# Shaping a minibinder against a bacterial DM2 domain protein

The target is a bacterial DM2 domain-containing protein, and the sequence used here may be just one domain of it. Its binding site is mostly helical, with exposed hydrophobic side chains among basic and polar ones.

Target sequence: MAAKNNALNKPVTLSSELENVVGKGPMTRAQVTSKVWEHIKANDLQDANDRRMINPDAKLGAVIGKDQISMFKMTAAVSKHLT

Starting design, a 94-residue minibinder: SEEEEKEFLRDNISSFEATEEERRRLLEILFRILQEAKRRARERPYSDEEIRELVEEVGEEETRDVENDHVNMIIYAIYLEIAERLIKEKRANQ

Co-folded model of the target and the binder:
Amino acid sequence: MAAKNNALNKPVTLSSELENVVGKGPMTRAQVTSKVWEHIKANDLQDANDRRMINPDAKLGAVIGKDQISMFKMTAAVSKHLT
Amino acid sequence: SEEEEKEFLRDNISSFEATEEERRRLLEILFRILQEAKRRARERPYSDEEIRELVEEVGEEETRDVENDHVNMIIYAIYLEIAERLIKEKRANQ
Repeated sequence: MAAKNNALNKPVTLSSELENVVGKGPMTRAQVTSKVWEHIKANDLQDANDRRMINPDAKLGAVIGKDQISMFKMTAAVSKHLT
Repeated sequence: SEEEEKEFLRDNISSFEATEEERRRLLEILFRILQEAKRRARERPYSDEEIRELVEEVGEEETRDVENDHVNMIIYAIYLEIAERLIKEKRANQ
């Protein structure tokens, strides 16, 4: 398996707020994405009328804000919690 | 070239577990996002942040009818890498 210029496979450091959602880092950006998604499914955070919209719970809200947000904007918000 | 772009996308898709059918669909959708974002980015100067917003907007448009949550999750992860690629290309052309 070759990891060339792929930033998704590089380990990143997570904020404490993000660690409350996905677990302690470091981990790769691909792992963060997958674990945020598991949190969303486990807590039924997808909007009933539009599966691409997320209604944050308290933990995820500390990372992405408390208002409803699209998954695209959520991904950008999560990236701000990585270094 | 388009072949270099497809290799970039395949490499990013390989960071995730997916069926062969899902990988083909991911490549098709992500390539459309990349090509459309490039087309729009040529129409006027964009700042780095505007390029990120543009790729997001195109991504939302191209995934409107995608019902597979696993496919969507992977697209949400990779569109940011598309934006960074376009930003690097912009800087290289200055």

Nobody has measured binding here, and every structure and effect described comes from computational prediction.

In the starting model, the binder's first helix and the following loop lie against target Asn6, Leu8 and Asn9. Its third helix meets target Arg52, Phe72 and Lys73. Its fourth helix crosses target Thr33, Trp37, Met71, Phe72 and Thr75, with salt bridges to target Arg51 and Arg29. All substitutions are in the binder, and each design is compared with the baseline, meaning the best design so far.

## The first helix and the target's N-terminal stretch

Asp11→Leu + Ser15→Met + Met73→Ser is worth a look, because predicted binding hardly moves. The binder gives up hydrogen bonds from positions 11 and 15 to target Asn6 and Asn9, and the new side chains rest against those asparagines instead. Binder Ser73 still reaches target Trp37 but no longer Thr33. New hydrogen bonds, from binder Asn12 to target Asn6 and from binder Tyr76 to target Thr75, may offset the losses. The starting design remains the baseline.

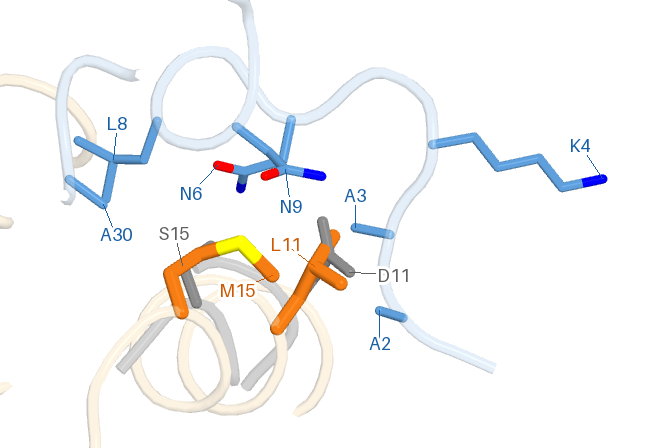
Ser15→Met and Asp11→Leu near target Asn6, Leu8 and Asn9, with old side chains gray, new ones orange and target residues blue. Dashes in these pictures mark polar contacts in a single prediction; the discussion ignores those that don't recur across predictions.

The likely effect of Ser15→Ala + Glu67→Ile + Leu80→Ser is much weaker binding in the model. In the baseline, binder Ser15 hydrogen-bonds to target Asn6 and Asn9, binder Glu67 has a backbone hydrogen bond with target Arg51, and binder Leu80 touches target Thr75. The variant cannot be placed reliably on the target, so there are no new contacts to tell us which change does the harm.

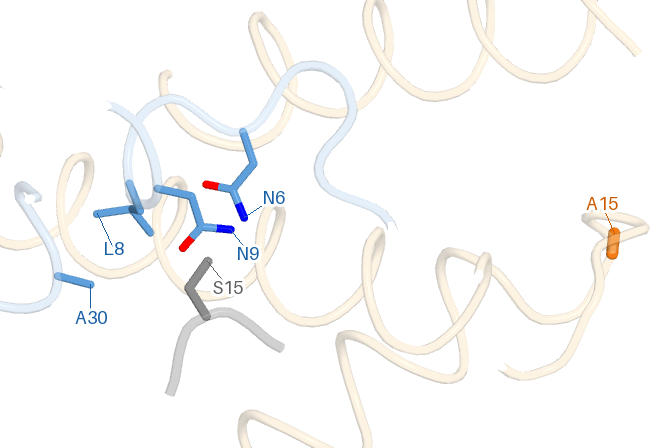
Ser15→Ala, laid onto the earlier design's pose, beside target Asn6, Leu8 and Asn9.

Following Asp11→His, predicted affinity stays about level with the baseline. The hydrogen bond to target Asn6 runs through the backbone, and histidine keeps it, which probably explains the tolerance. A backbone bond between binder Glu60 and target Arg52 drops out at no evident cost.

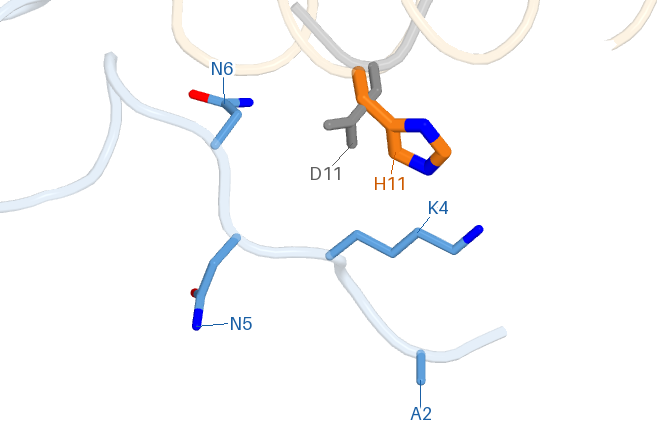
Asp11→His beside target Lys4, Asn5 and Asn6.

## The fourth helix and its surroundings

Asp69→Ile deserves a look, because it impairs predicted binding. Binder Asp69 lies against target Trp37 and forms a salt bridge with target Arg51. Isoleucine keeps the tryptophan contact and adds target Gln46 and Met71, but leaves the arginine. Packing increases nearby, while several polar links go, including the salt bridge from binder Glu56 to target Lys73. The extra packing apparently cannot repay those losses.

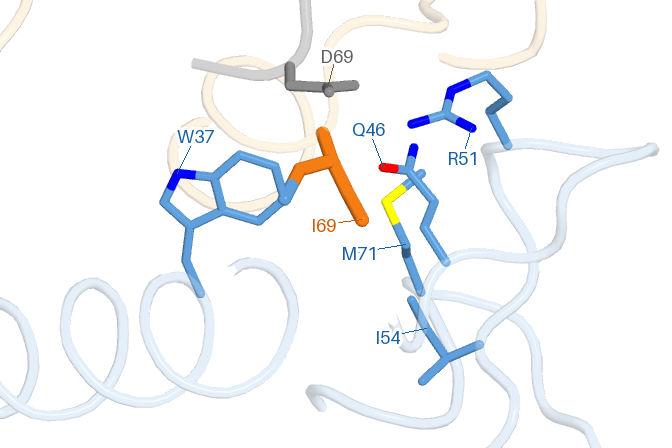
Asp69→Ile among target Trp37, Gln46, Arg51 and Met71.

The expected effect of Arg64→Tyr + Ile78→Tyr + Tyr79→Val is that binding weakens. Replacing binder Arg64 removes a like charge near target Arg52, but the tyrosine scarcely reaches that residue, and position 78 only grazes target Leu8 before or after. Binder Val79 still touches target Phe72, though it cannot hydrogen-bond to its backbone as tyrosine does. That is the visible loss, but its share of the result is unknown.

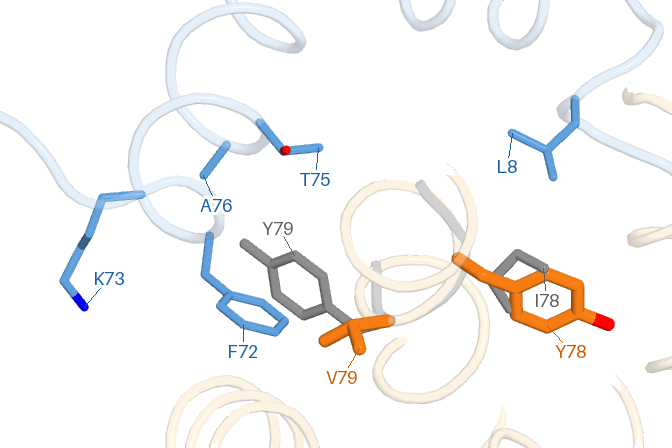
Tyr79→Val and Ile78→Tyr with target Leu8, Phe72 and Thr75.

After Asp69→Phe, computed affinity falls below the baseline. The ring lies against target Trp37 and Gln46, while the salt bridge to target Arg51 disappears, as does the backbone bond between binder Glu60 and target Arg52. As with isoleucine, the trouble may be a side chain that offers the arginine nothing.

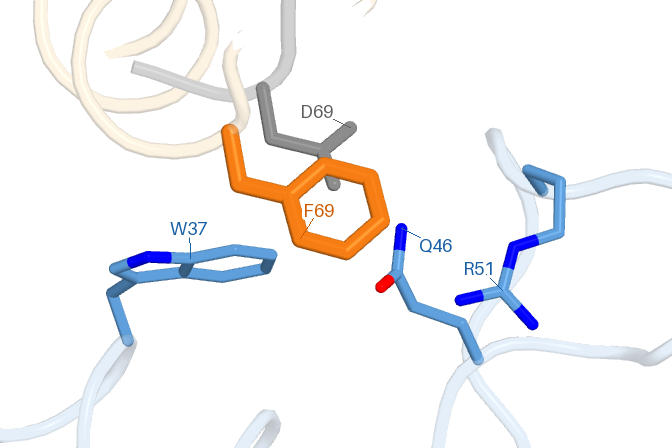
Asp69→Phe with target Trp37, Gln46 and Arg51.

Asp11→Thr + Phe16→Asp + Glu81→Gln merits attention, because it severely impairs modelled binding. Threonine preserves the backbone bond to target Asn6. Binder Phe16, however, normally covers target Leu8 and Ala30, and aspartate makes no lasting contact there. Neutral glutamine gives up the salt bridge to target Arg29, and binder Ser15 loses its hydrogen bonds too. Removing a hydrophobic anchor and a charge pair together plausibly loosens this whole side of the interface.

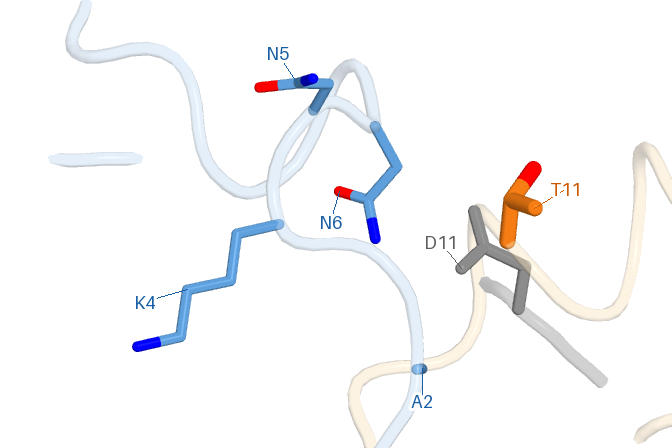
Asp11→Thr next to target Lys4, Asn5 and Asn6.

The predicted effect of Leu80→Thr is that binding gets neither stronger nor weaker. The shorter side chain loses leucine's contact with target Thr75. Hydrogen bonds rearrange elsewhere, with binder Ser14 and Thr63 gaining them and binder Glu60 and Tyr79 losing them. The leucine contact seems dispensable.

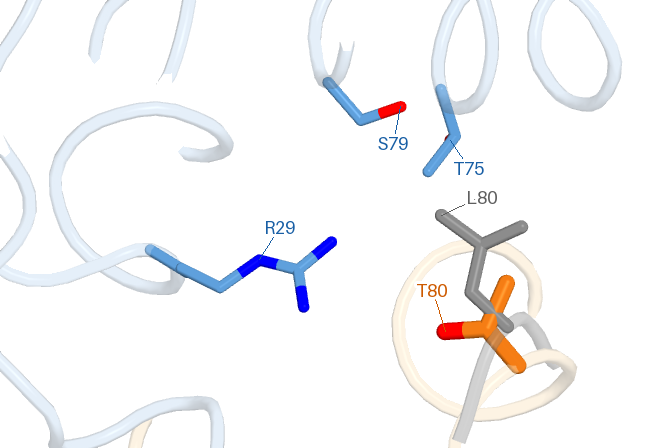
Leu80→Thr facing target Arg29, Thr75 and Ser79.

With Ile75→Leu, modelled affinity is maintained. Neither isomer holds a consistent contact with the target in this design, so little change is expected from so conservative a swap.

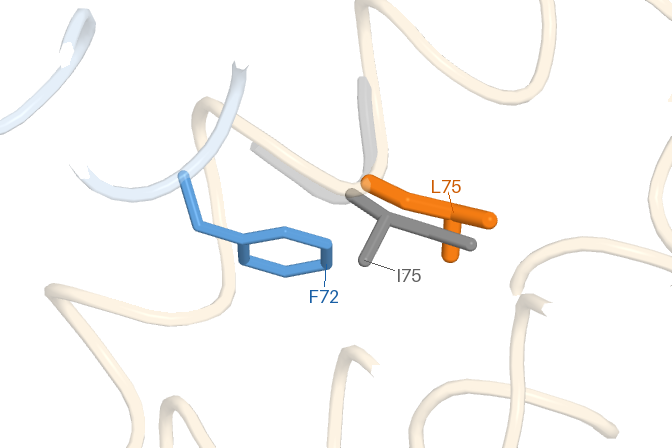
Ile75→Leu near target Phe72.

## Polar contacts at the target's asparagines and Arg51

Ser15→Leu + Glu60→Ile + Ile78→Arg is of interest because it weakens predicted binding. Leucine retains contact with target Leu8 but lacks the hydroxyl that bonds to target Asn6 and Asn9. Binder Ile60 keeps the glutamate's contacts with target Arg52 and Phe72. Binder Arg78 settles against target Leu8, while the salt bridge from binder Glu81 to target Arg29 and the backbone bond from binder Asp11 to target Asn6 vanish. Together, the polar losses probably outweigh the added packing.

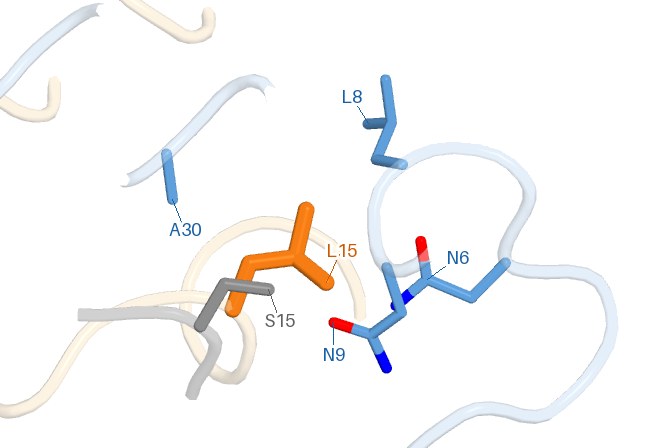
Ser15→Leu with target Asn6, Leu8, Asn9 and Ala30.

The computed effect of Ser15→Asp + Glu67→Tyr + Tyr79→Asn is far weaker binding. All three original residues take part in hydrogen bonds, to the target's asparagines, Arg51 and Phe72 respectively. No trustworthy bound arrangement emerges for the variant, so contacts cannot explain the drop.

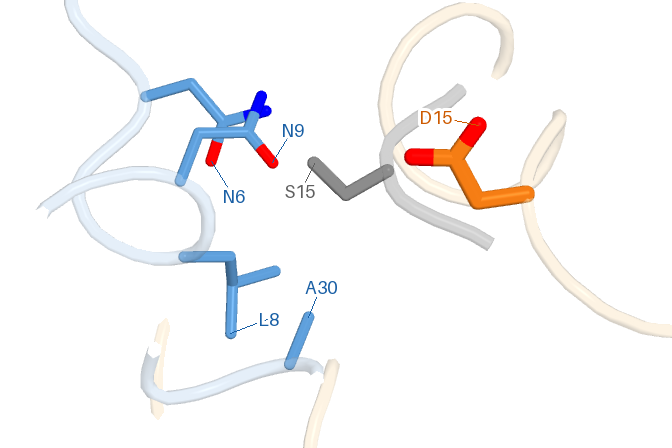
Ser15→Asp, superimposed on the earlier design's pose, with target Asn6, Leu8 and Asn9.

Following Ser15→Thr + Val66→Lys + Asp69→Tyr, predicted affinity decreases. Despite its hydroxyl, threonine touches target Leu8 and Asn9 without reproducing serine's hydrogen bonds. Binder position 66 loses its faint contact with target Arg51. Binder Tyr69 stays against target Trp37 and trades the Arg51 salt bridge for packing and a hydrogen bond. This design alone cannot separate the three effects.

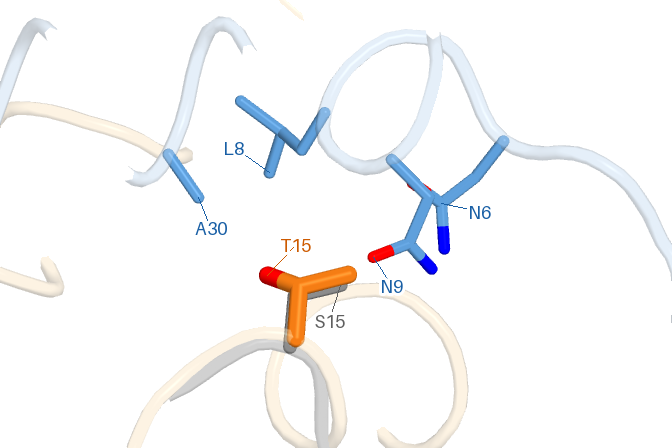
Ser15→Thr beside target Asn6, Leu8 and Asn9.

Asp69→Tyr alone is worth examining, because it leaves predicted binding about where it is. The salt bridge goes, along with some polar links elsewhere, but tyrosine lies against both target Trp37 and Arg51. Isoleucine and phenylalanine each lose that arginine, so staying in contact with it may matter more than carrying a charge. The result also suggests that the previous decline involves Ser15→Thr or Val66→Lys. The baseline is still the starting design.

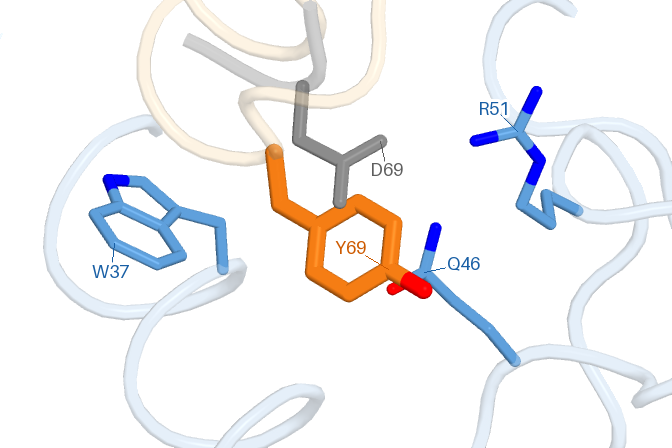
Asp69→Tyr with target Trp37, Gln46 and Arg51.

## The fourth helix opposite target Phe72 to Ser79

The expected effect of Ala83→Gly is that binding gets stronger. Neither residue makes a persistent target contact, but binder Leu80, about one turn earlier, now reaches target Ala76. Glycine usually costs helix stability, yet losing the methyl group may let this helix settle a little differently. The contacts offer only that indirect explanation. This design becomes the baseline.

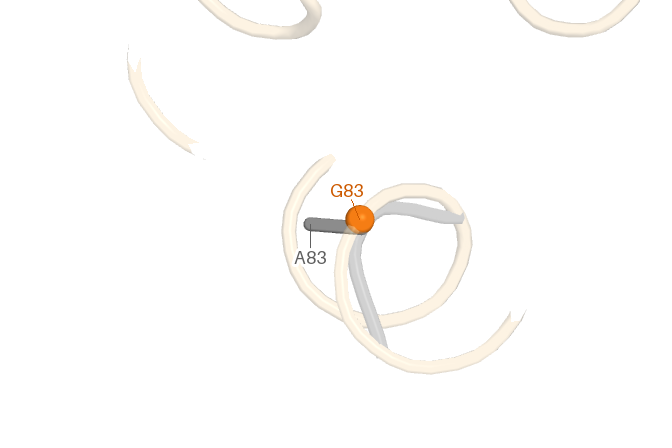
Ala83→Gly, with no target residue close enough to be drawn.

After Tyr79→Pro, computed affinity decreases relative to the new baseline. Proline touches target Phe72 but loses the hydrogen bond to its backbone. Binder Leu80 also leaves target Ala76, and binder Glu56 no longer packs against target Lys73, although binder Phe16 gains target Thr33. Proline has no amide hydrogen to donate within a helix, so local distortion is a reasonable suspect.

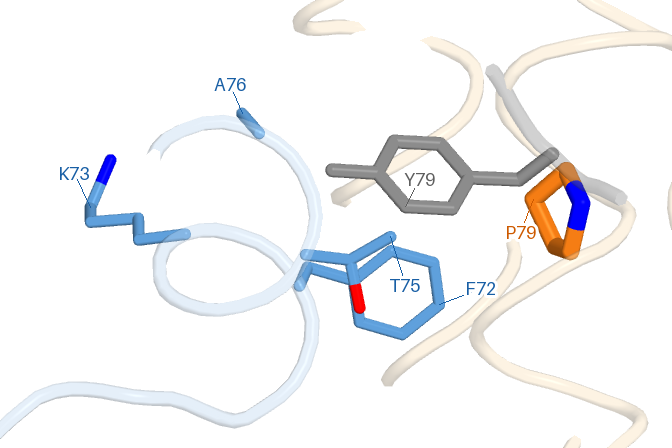
Tyr79→Pro opposite target Phe72, Lys73, Thr75 and Ala76.

Glu67→Lys + Tyr79→Thr + Leu80→Tyr deserves a look, because it improves predicted binding. Binder position 67 has no stable target contact in either this baseline or the variant. Binder Thr79 keeps touching target Phe72 without the hydrogen bond, so that bond is evidently not essential. Binder Tyr80 retains target Thr75 and Ala76 and extends to target Arg29 and Ser79, while binder Phe16 picks up target Thr33. The broad ring at 80 is an attractive explanation, but no design isolates it. All three substitutions join Gly83 in the baseline.

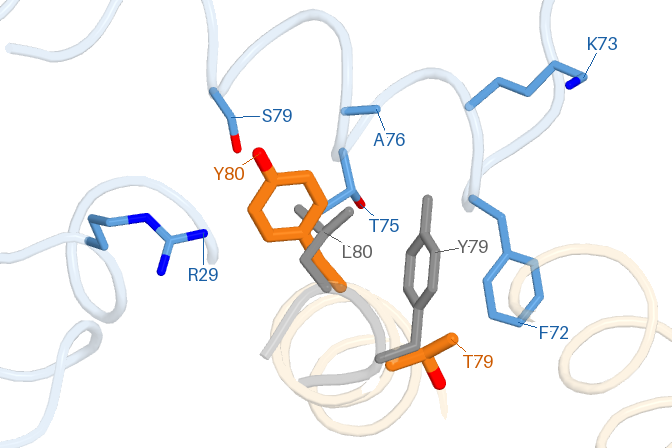
Leu80→Tyr and Tyr79→Thr with target Arg29, Phe72, Thr75, Ala76 and Ser79.

## The first helix and its adjoining loop

The modelled effect of Ser14→Thr + Phe16→Ile + Thr63→Lys is that binding gets much weaker. Binder position 14 is marginal either way. Binder Phe16 spans target Leu8, Ala30 and Thr33, whereas isoleucine only brushes Ala30, and lysine loses the hydrogen bond from binder Thr63 to target Arg52. The binder shifts on the target and sheds further contacts. Both designs that replace Phe16 thus fare very badly, which points to an anchoring role, although each carries other substitutions.

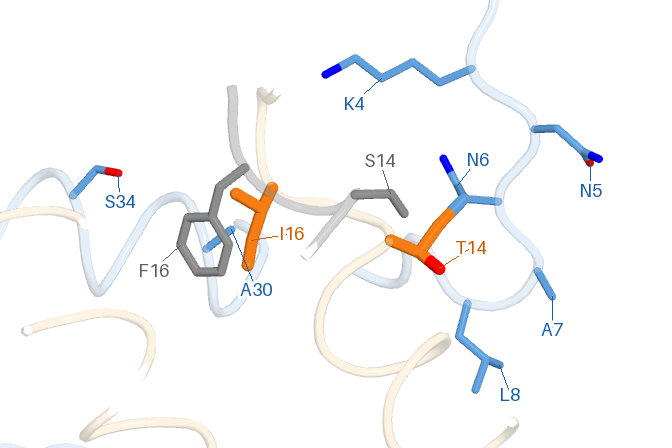
Phe16→Ile and Ser14→Thr near target Asn6, Leu8 and Ala30.

With Glu7→Tyr + Ser14→Met + Ser15→His, predicted affinity declines. The first two substitutions remove only glancing contacts with target Lys4. Histidine sits against target Leu8 and Asn9 without serine's hydrogen bonds, and binder Asp11 loses its packing and backbone bond with target Asn6. A small hydroxyl side chain seems better suited to these asparagines, and the baseline stands.

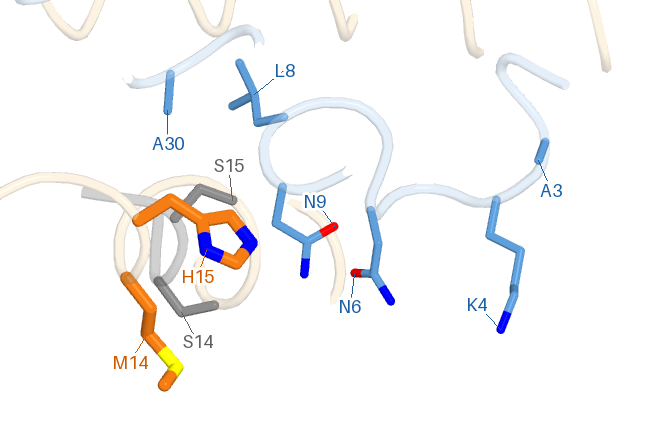
Ser15→His and Ser14→Met near target Lys4, Asn6, Leu8 and Asn9.

## The patch at target Met71 and Phe72

Tyr76→Ser is worth a look, because it greatly improves predicted binding. Serine keeps the tyrosine's contacts with target Met71 and Phe72 and adds a hydrogen bond to target Thr75. Binder Thr63 gains a backbone bond with target Arg52 and a contact with target Met71, and binder Asn12 now rests on target Asn6. A smaller residue bringing extra contacts elsewhere suggests that the ring keeps the surfaces from fitting closely. The substitution is kept.

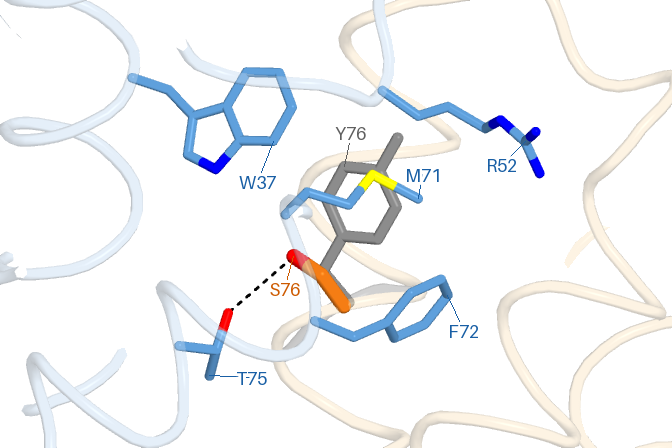
Tyr76→Ser among target Trp37, Arg52, Met71, Phe72 and Thr75.

## The interface as a whole

The best design carries Glu67→Lys + Tyr76→Ser + Tyr79→Thr + Leu80→Tyr + Ala83→Gly. It is predicted to bind far better than the starting design, and its interface is modelled with confidence.

Final sequence: SEEEEKEFLRDNISSFEATEEERRRLLEILFRILQEAKRRARERPYSDEEIRELVEEVGEEETRDVKNDHVNMIISAITYEIGERLIKEKRANQ

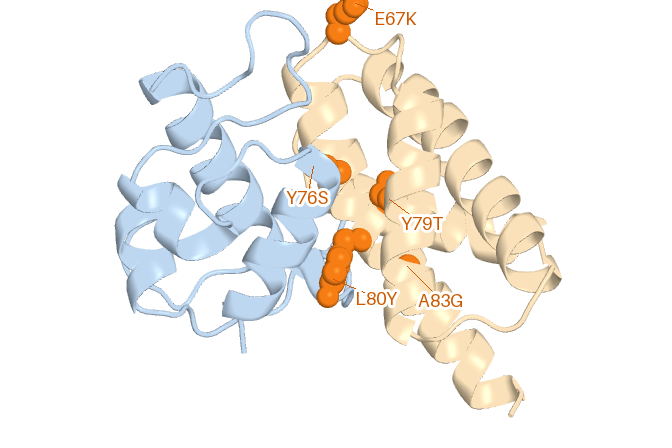
The final complex, with the target pale blue, the binder pale orange and the side chains that differ from the start as orange spheres.

Along the binder's fourth helix, the predictions favor a small hydroxyl side chain at 76, which fits against target Met71 and Phe72 and bonds to Thr75. Glycine at 83 also helps on its own, apparently indirectly. Tyrosine at 80 and threonine at 79 are favored as part of a set with Lys67. Position 69 does best when it engages target Arg51, with aspartate or, about equally in the starting background, tyrosine. In the final model, binder Asp69 also pairs with target Lys41, and binder Met73 covers target Thr33 and Trp37.

Around that helix, the predictions favor keeping phenylalanine at 16 over target Leu8 and Ala30, serine at 15 for the target's asparagines, threonine at 63 for target Arg52, and glutamate at 81 for target Arg29. These preferences rest on combined substitutions, and Ser15 is replaced in one design without a net cost. Binder Glu56 retains its salt bridge to target Lys73 but is never varied, while position 11 tolerates quite different side chains.

The predictions argue against proline at 79, against purely hydrophobic residues at 69, and against changes that remove the aromatic ring at 16 along with polar links to the target's arginines.